# Designing a minibinder against a DUF6958 family protein

The target is a bacterial DUF6958 family protein.

Target sequence: MKHETVKVQCSTPTPGKKPTRILKWKYESISAAIIKILSARANSGVRFSELSGLVENLIGDEVMKELGSASWYTTTVKLDLEAKGIVQRVPGSSPQVIKLSDKASRGPQRAI

Starting binder: MDEDEVSEKIQSRTFEALERRFRRKIAEVASEMTPEVREALRERFEREVDRAYRRFGVDPEAFYAYFFDLLD

Co-folded model of the target and the binder:
């Protein structure tokens, strides 16, 4: 059982805001789950409203017991990943569809 | 409690409570979701999130991002 007390900062795409801080182990669990889910969906992405349920399924009940709201943690971490350019909204999607950013792709940038 | 610890716990609990309330409300009016009803719900959700920000210091951006998307 590892219960680090170290916290990490979560930003949002809005510049100049005070970042939200959450426990590092929660951030790592949620971000890894989000990235795994989105990687499996490639460019089709995932509906934002459905993302937290997929995260819950992936991280399991033991981690879920330590979270208050999977939706809040998923949203908080998703916004941070967007701020870092790792995750993006599929352009024009409404409701929001979320995918891995083109900038997060490995290898050389393919502008074309 | 320091600000970071209170903020994480309060935001998570507040978000959970608002999510249960808002999803229940959406379900109650689903068969009558006209543009007028949707806008009224949006204004109500906005007021409740703003209240949470004023009372508890939650980050309203995360709340708006999730809850407004539920209405879309």
């Amino acid at each position: 059982m590892k219960h680090e007390t170290v916290k990490v900062q979560c930003s949002t795409p809005t510049p100049g805001k005070k970042p939200t801080r959450i426990l590092k182990w929660k951030y790592e669990s949620i971000s890894a789950a989000i990235i795994k889910i989105l990687s499996a969906r490639a460019n089709s992405g995932v509906r934002f409203s459905e993302l937290s349920g997929l995260v819950e399924n992936l991280i399991g009940d033991e981690v879920m017991k330590e979270l208050g709201s999977a939706s809040w943690y998923t949203t908080t971490v998703k916004l941070d990943l967007e701020a870092k350019g790792i995750v993006q909204r599929v352009p024009g999607s409404s409701p929001q569809v979320i995918k891995l950013s083109d900038k997060a792709s490995r290898g050389p940038q393919r502008a074309i | 409690m320091d600000e970071d610890e209170v903020s994480e716990k309060i935001q998570s609990r507040t978000f959970e409570a608002l999510e249960r309330r808002f999803r229940r409300k959406i379900a109650e009016v689903a068969s009558e979701m006209t543009p007028e009803v949707r806008e009224a719900l949006r204004e109500r959700f906005e007021r409740e999130v703003d209240r949470a920000y004023r009372r508890f210091g939650v980050d309203p951006e995360a709340f708006y991002a999730y809850f407004f998307d539920l209405l879309d």

Every structure and outcome here is a computed prediction, and none has been tested experimentally.

Round 1. The starting binder, our first baseline, receives Q11N, E16A, R23K and A65D. On the target, Q11 lies against W72, while E16 only brushes G68 and S69, R23 grazes S49, and A65 just reaches F48 and Q96. The predicted effect is positive, and all four swaps enter the baseline. D65 packs on the target's F48, forms a salt bridge with K78 and hydrogen-bonds to Q96. The other swaps add no contacts of their own, so this carboxylate is the likeliest contributor, though it is not tested alone.

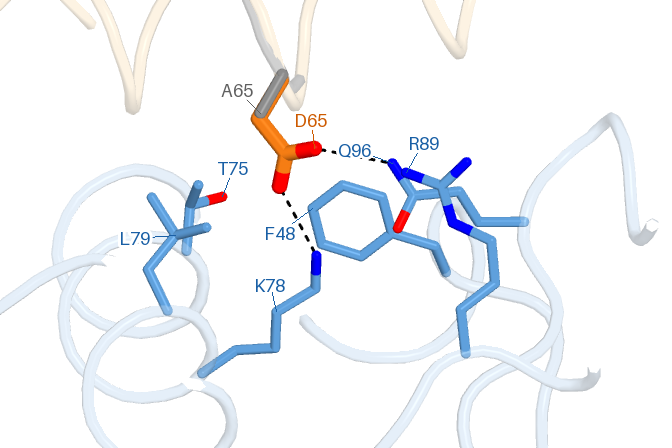
A65D, with the old side chain in gray, the new one in orange and target residues including F48, K78 and Q96 in blue. Throughout, dashed lines are the polar contacts of just the one model drawn; the discussion ignores those that don't recur across predictions.

Round 2. Next come E8A, E61D, F63N and L70Q. E8 rests on the target's I22, W72 and Y73, pairs with K26, and hydrogen-bonds to Y73 and the L23 backbone. E61 touches target residues T12, T14 and K17, F63 grazes W72, and L70 grazes S49. The variant ranks far worse and is dropped. The pose shifts, A8 has none of glutamate's polar links, and D61 keeps only K17. Stripping down the well-connected E8 is a plausible cause.

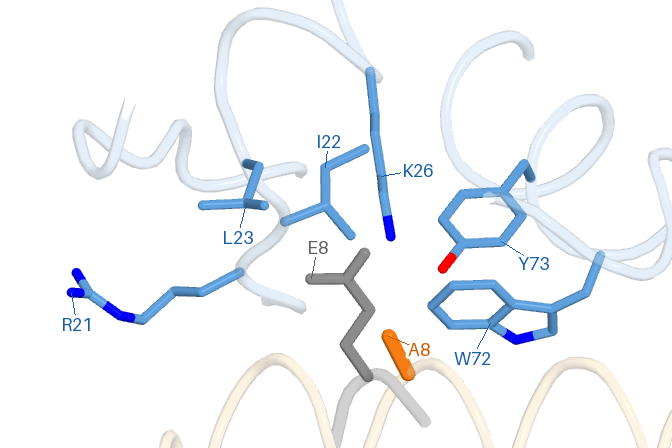
E8A beside target residues I22, L23, K26, W72 and Y73.

Round 3. A62M and F63L alter neighbors on the third helix. A62 lightly touches the target's W72, T75, T76 and L79, and F63 barely meets W72. The pair comes out far behind in the prediction. M62 packs on the residues alanine only skimmed, but L63 leaves the interface and the binder's S12 loses the target's G68. Methionine may wedge the partners apart, or F63 may support the binder's own fold.

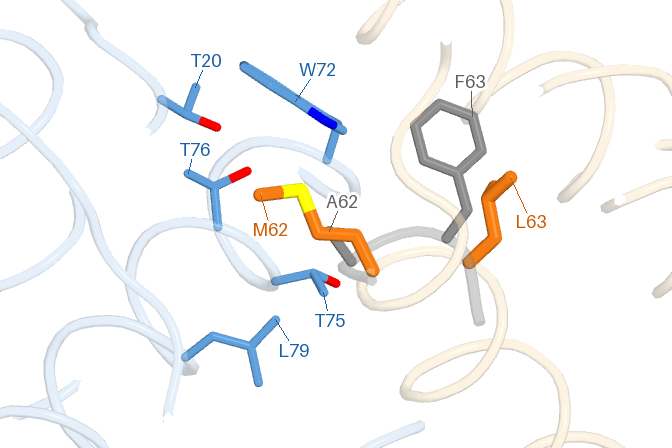
A62M and F63L with target residues W72, T75, T76 and L79.

Round 4. This round combines E5L, E61D, Y66W and D69N. On the target, E5 touches K7, E61 meets T12, T14 and K17, Y66 lies on F48 and S71, and D69 contacts F48, P95 and Q96. Binding is predicted to weaken sharply. L5 adds the target's L23 and D61 keeps its partners, but W66 barely reaches F48 and N69 loses P95. Poorer packing around F48 may be responsible.

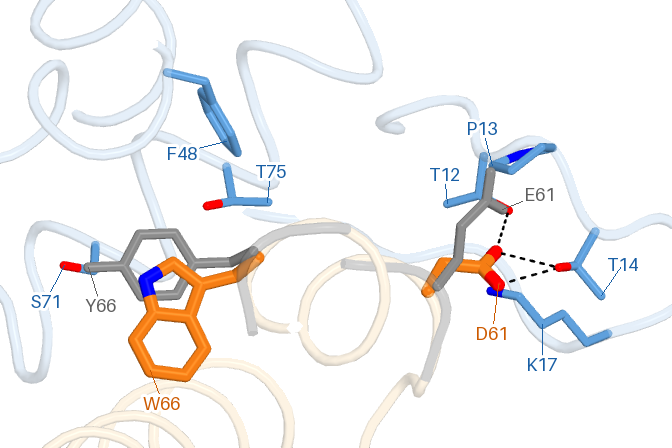
E61D and Y66W with target residues T12, T14, K17, F48 and S71.

Round 5. The swaps are E8D, N11S, F15H and D59E. E8, N11 and F15 all lean on the target's W72, and D59 binds its K17 and T20. The predicted effect is strongly negative. No reliable pose emerges, so there are no new contacts to read. Shortening two of the side chains on W72 and making another more polar could undo the packing around that ring.

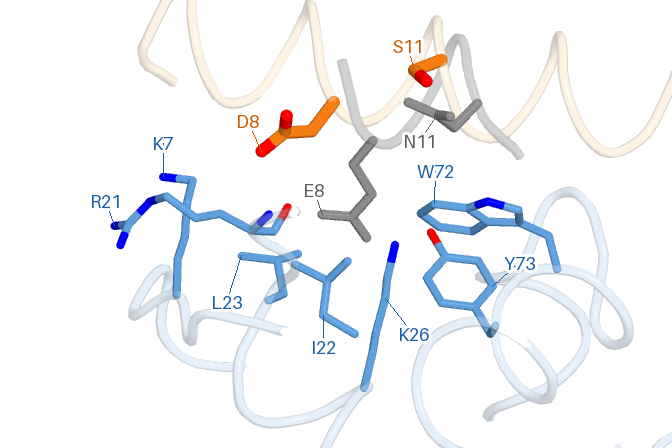
E8D and N11S laid onto the baseline's pose, near target residues K26, W72 and Y73.

Round 6. D4F, S12A, E19D and Y66H go in together. D4 pairs with the target's R21, S12 hydrogen-bonds to the backbone of its G68 and S69, E19 bonds to S71, and Y66 packs on F48 and S71. This design ranks much worse. F4 still touches R21 but cannot form a salt bridge, A12 lacks the hydroxyl for those backbone bonds, D19 falls short of S71, and H66 only skims F48. The losses may add up.

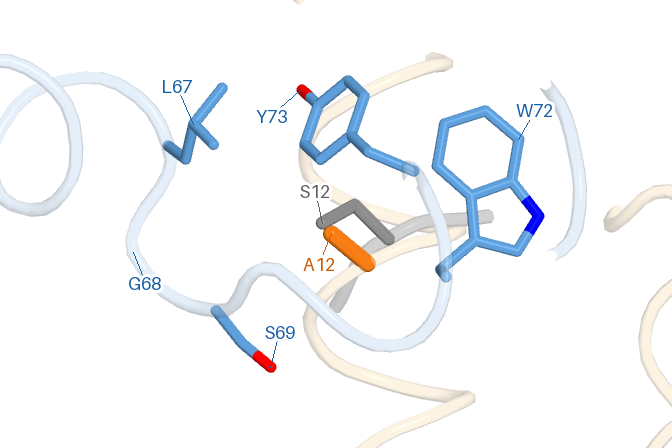
S12A with target residues G68, S69, W72 and Y73.

Round 7. Now the binder takes D59Y, D65L, D69R and L70N. D59 and D65 pair with the target's K17 and K78, D69 sits against F48, P95 and Q96, and L70 grazes S49. In the prediction it falls far behind, with no dependable placement on the target. Removing three carboxylates and adding an arginine probably suits this lysine-bearing surface poorly.

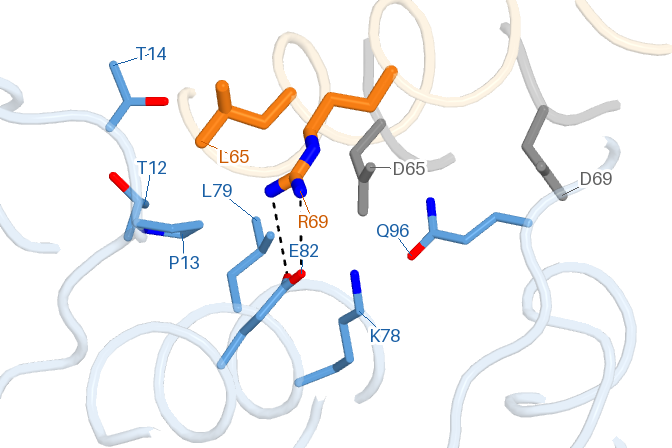
D65L and D69R with target residues including K78, L79 and Q96.

Round 8. S12A returns, this time with A62V. S12 bonds to the target backbone at G68 and S69, and A62 sits loosely by W72, T75, T76 and L79. The ranking is essentially unchanged, and the baseline stays. A12 still packs on the target's W72 and Y73, and V62 settles on T75 and L79. The serine's hydrogen bonds look dispensable unless valine makes up for them, which suggests that the other swaps mattered more in round 6.

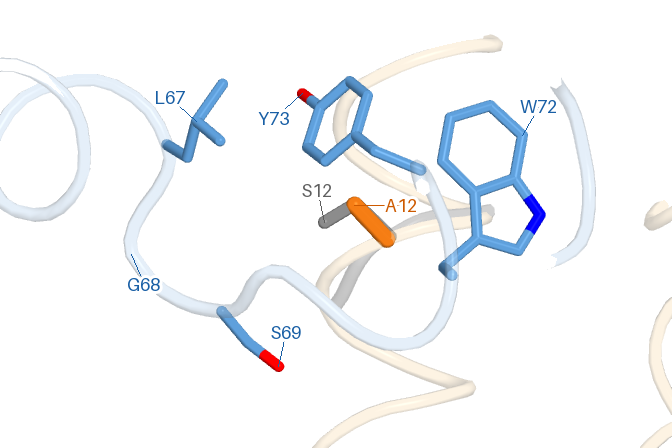
S12A against target residues L67, G68, S69, W72 and Y73.

Round 9. E8M, F15W, A16N and E19A all fall on the first helix. On the target, E8 links L23, K26 and Y73, F15 covers S69, S71 and W72, A16 brushes G68 and S69, and E19 bonds to S71. The predicted effect is large and negative, and the binder's position becomes uncertain. Methionine and alanine cannot replace the glutamates' polar bonds, and tryptophan may be too bulky beside W72.

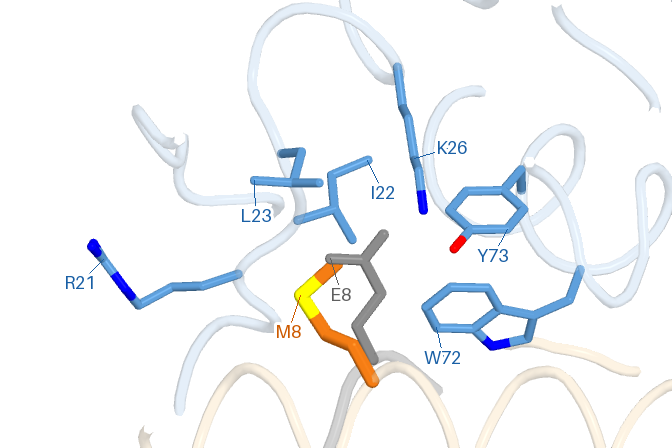
E8M laid onto the baseline's pose, among target residues I22, K26, W72 and Y73.

Round 10. Here we have E8Y, S12G, E61S and F63I. E8, S12 and, marginally, F63 touch the target's W72, while E61 reaches its T12, T14 and K17. The variant ranks far below the baseline and yields no trustworthy complex. It gives up acids near the target's K26 and K17, and glycine may loosen the first helix.

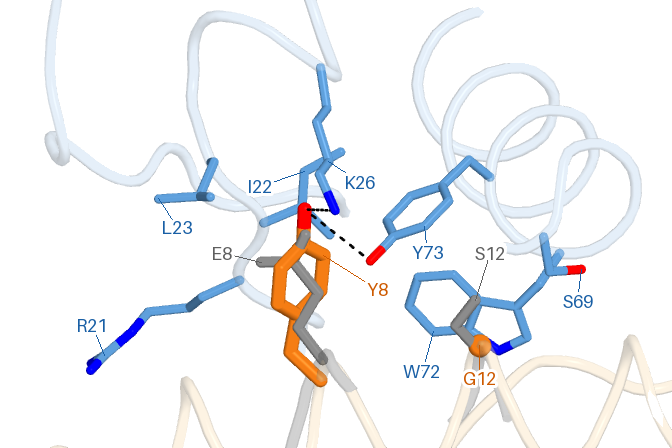
E8Y and S12G with target residues K26, S69, W72 and Y73.

Round 11. N11D and Y66N change a residue resting on the target's W72 and one resting on its F48 and S71. The prediction puts the pair far behind, without a convincing pose. Asparagine cannot cover F48 as a ring does, and a new charge against W72 may be costly. Either could account for the result.

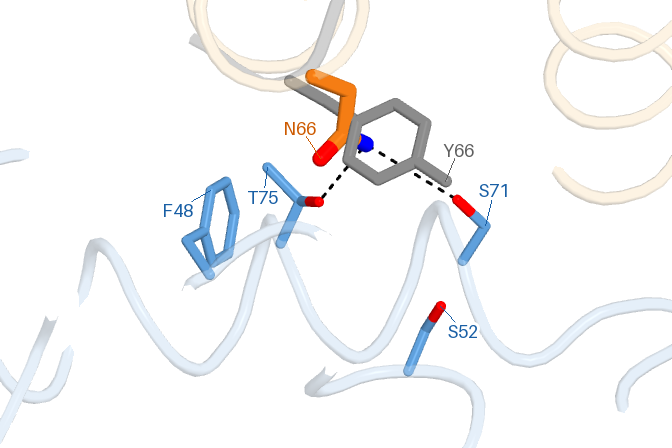
Y66N near target residues F48, S52, S71 and T75.

Round 12. The set is N11G, F15D, Y66G and D69N. N11 and F15 pack on the target's W72, and Y66 and D69 on its F48. Predicted binding is much weaker, and the docking is unresolved. Both aromatic patches of the target lose a partner ring, and glycines in two helices probably destabilize the binder too.

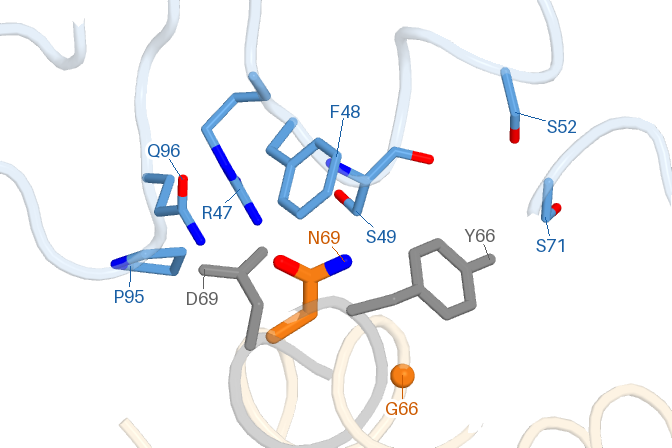
D69N and Y66G laid onto the baseline's pose, by target residues F48, S71, P95 and Q96.

Round 13. F15D appears with E19D, D59N and Y66L. F15, E19 and Y66 converge on the target's S71, with the rings also covering W72 and F48, and D59 holds K17 and T20. The design ranks far worse, and its pose is too uncertain to interpret. Losing both rings is the likeliest explanation, especially with a carboxylate replacing F15.

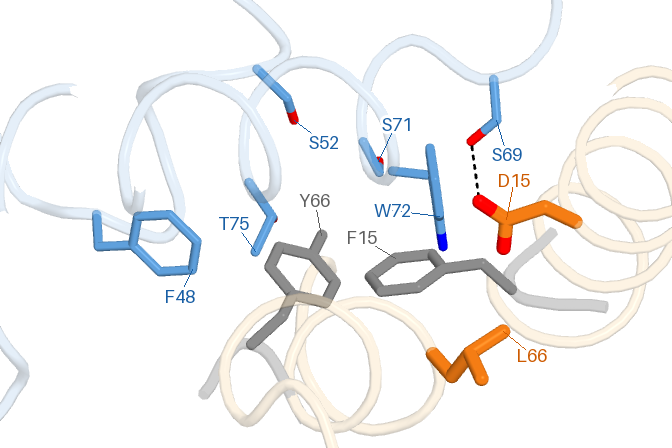
F15D and Y66L with target residues F48, S69, S71 and W72.

Round 14. This variant carries E5A, D65E, Y66F and L70D. On the target, E5 touches K7, D65 binds F48, K78 and Q96, Y66 packs on F48 and S71, and L70 grazes S49. The predicted effect is heavily negative. F66 preserves tyrosine's packing and E65 keeps K78, but the longer acid comes close to the target's E82, and the binder's D69 slips off F48. Charge repulsion may contribute, as may A5's looser contact with K7.

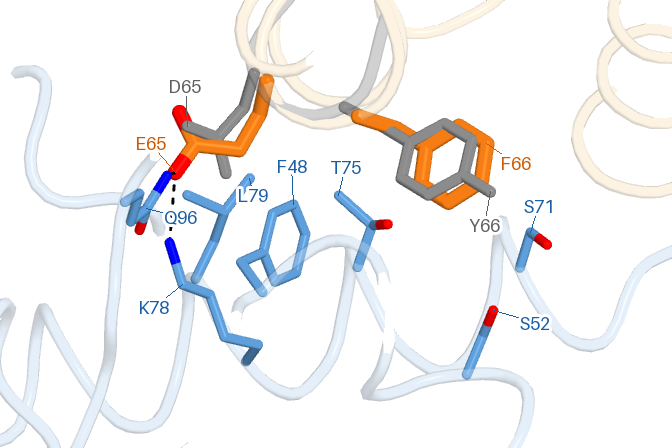
D65E and Y66F with target residues F48, S71, K78 and Q96.

Round 15. D4E, E8K, E61D and F63Y are tried together. D4 and E8 pair with the target's R21 and K26, E61 lies by T12, T14 and K17, and F63 skims W72. They come out far behind in the prediction, with no credible binding mode. The charge reversal is the obvious suspect, since K8 would face the target's K26.

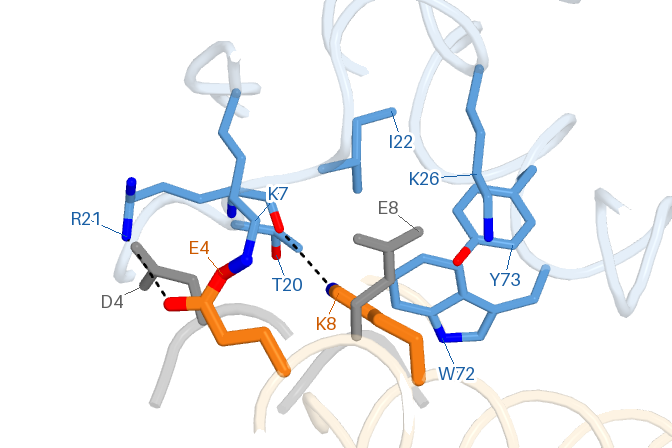
E8K and D4E near target residues K7, R21, K26 and Y73.

Round 16. E8I is paired with E61D. E8 both packs and makes polar bonds around the target's I22, K26 and Y73, while E61 hydrogen-bonds to its T12 and T14. The result ranks much worse. I8 keeps the packing but loses the polar bonds, and the binder's S12 lets go of the target backbone. D61 retains its contacts and adds a salt bridge to K17. This points toward position 8, although every design containing E61D also fares badly.

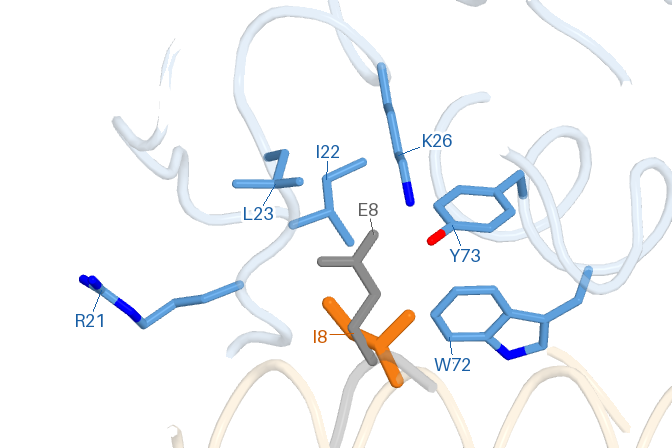
E8I among target residues I22, L23, K26, W72 and Y73.

Round 17. F63Y and Y66W enlarge two rings, one barely touching the target's W72 and the other lying on its F48 and S71. The swaps are predicted to weaken binding greatly. Yet Y63 packs on W72 and T75 and hydrogen-bonds to T76, W66 keeps both partners, and the only contact lost is between the binder's F15 and the target's S69. The contacts do not explain so large a drop.

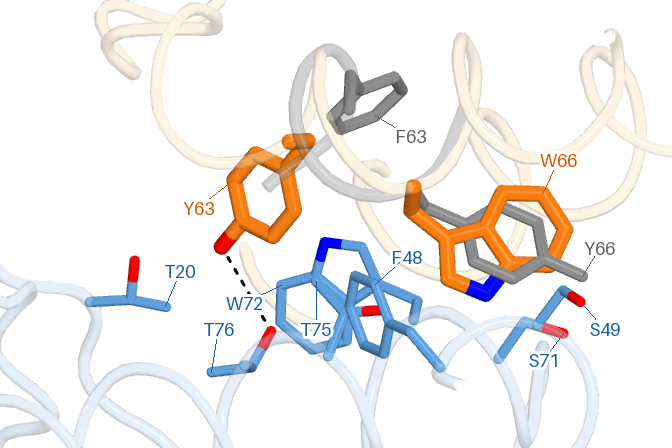
Y66W and F63Y with target residues F48, S71, W72, T75 and T76.

Round 18. D59N and D72Q change residues outside the helices. D59 has a salt bridge to the target's K17 and a hydrogen bond to T20, and D72 contacts its S94 and P95. The design comes out ahead in the prediction, and both swaps are kept. N59 holds T20 and trades K17 for a hydrogen bond to the K18 backbone, while Q72 preserves the old contacts. The binder's E61 loses its hydrogen bonds to T12 and T14 but pairs with K17. An amide, which can donate to a backbone carbonyl, may suit this target loop, though neither swap is isolated.

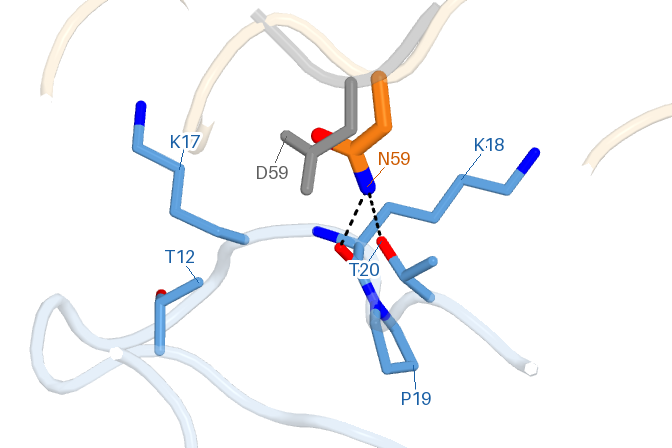
D59N with target residues K17, K18, P19 and T20.

The best design is the one from round 18, carrying Q11N, E16A, R23K, D59N, A65D and D72Q. It ranks better than the start, and its interface is predicted with confidence.

Final binder: MDEDEVSEKINSRTFAALERRFKRKIAEVASEMTPEVREALRERFEREVDRAYRRFGVNPEAFYDYFFDLLQ

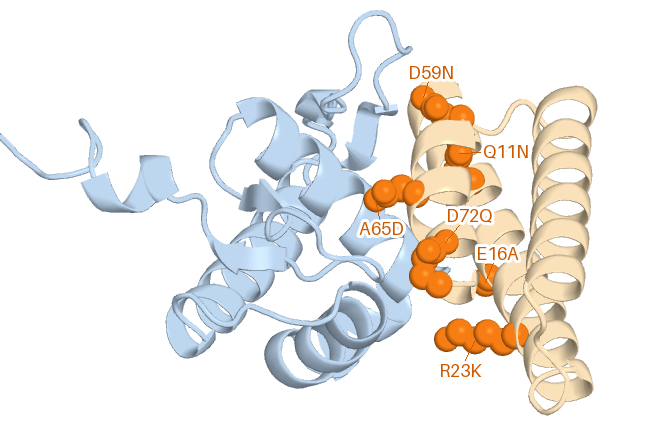
The final complex, with the target in pale blue, the binder in pale orange and side chains that differ from the start as orange spheres.

The predictions favor a binder that covers the target's W72 and F48 and places acids against the surrounding basic residues. On the first helix, that means E8 reaching the target's L23, K26 and Y73, with N11, a small residue at 12 and F15 around W72. Binder residues D4 and E19 add links to R21 and S71. On the third helix, the preferred arrangement has Y66 and D69 on the target's F48, the short acid D65 at K78 and Q96, E61 by K17, and alanine or valine at 62. Neutral amides at binder positions 59 and 72 fit the flanking target loops.

The predictions argue against replacing the binder's E8, F15 or Y66, stripping the acids that face target lysines, or adding bulk at 62, 63 and 66. F63 is worth keeping despite its marginal contact, since every design that changes it ranks far worse. Because the swaps always come in groups, these preferences for single positions remain inferences.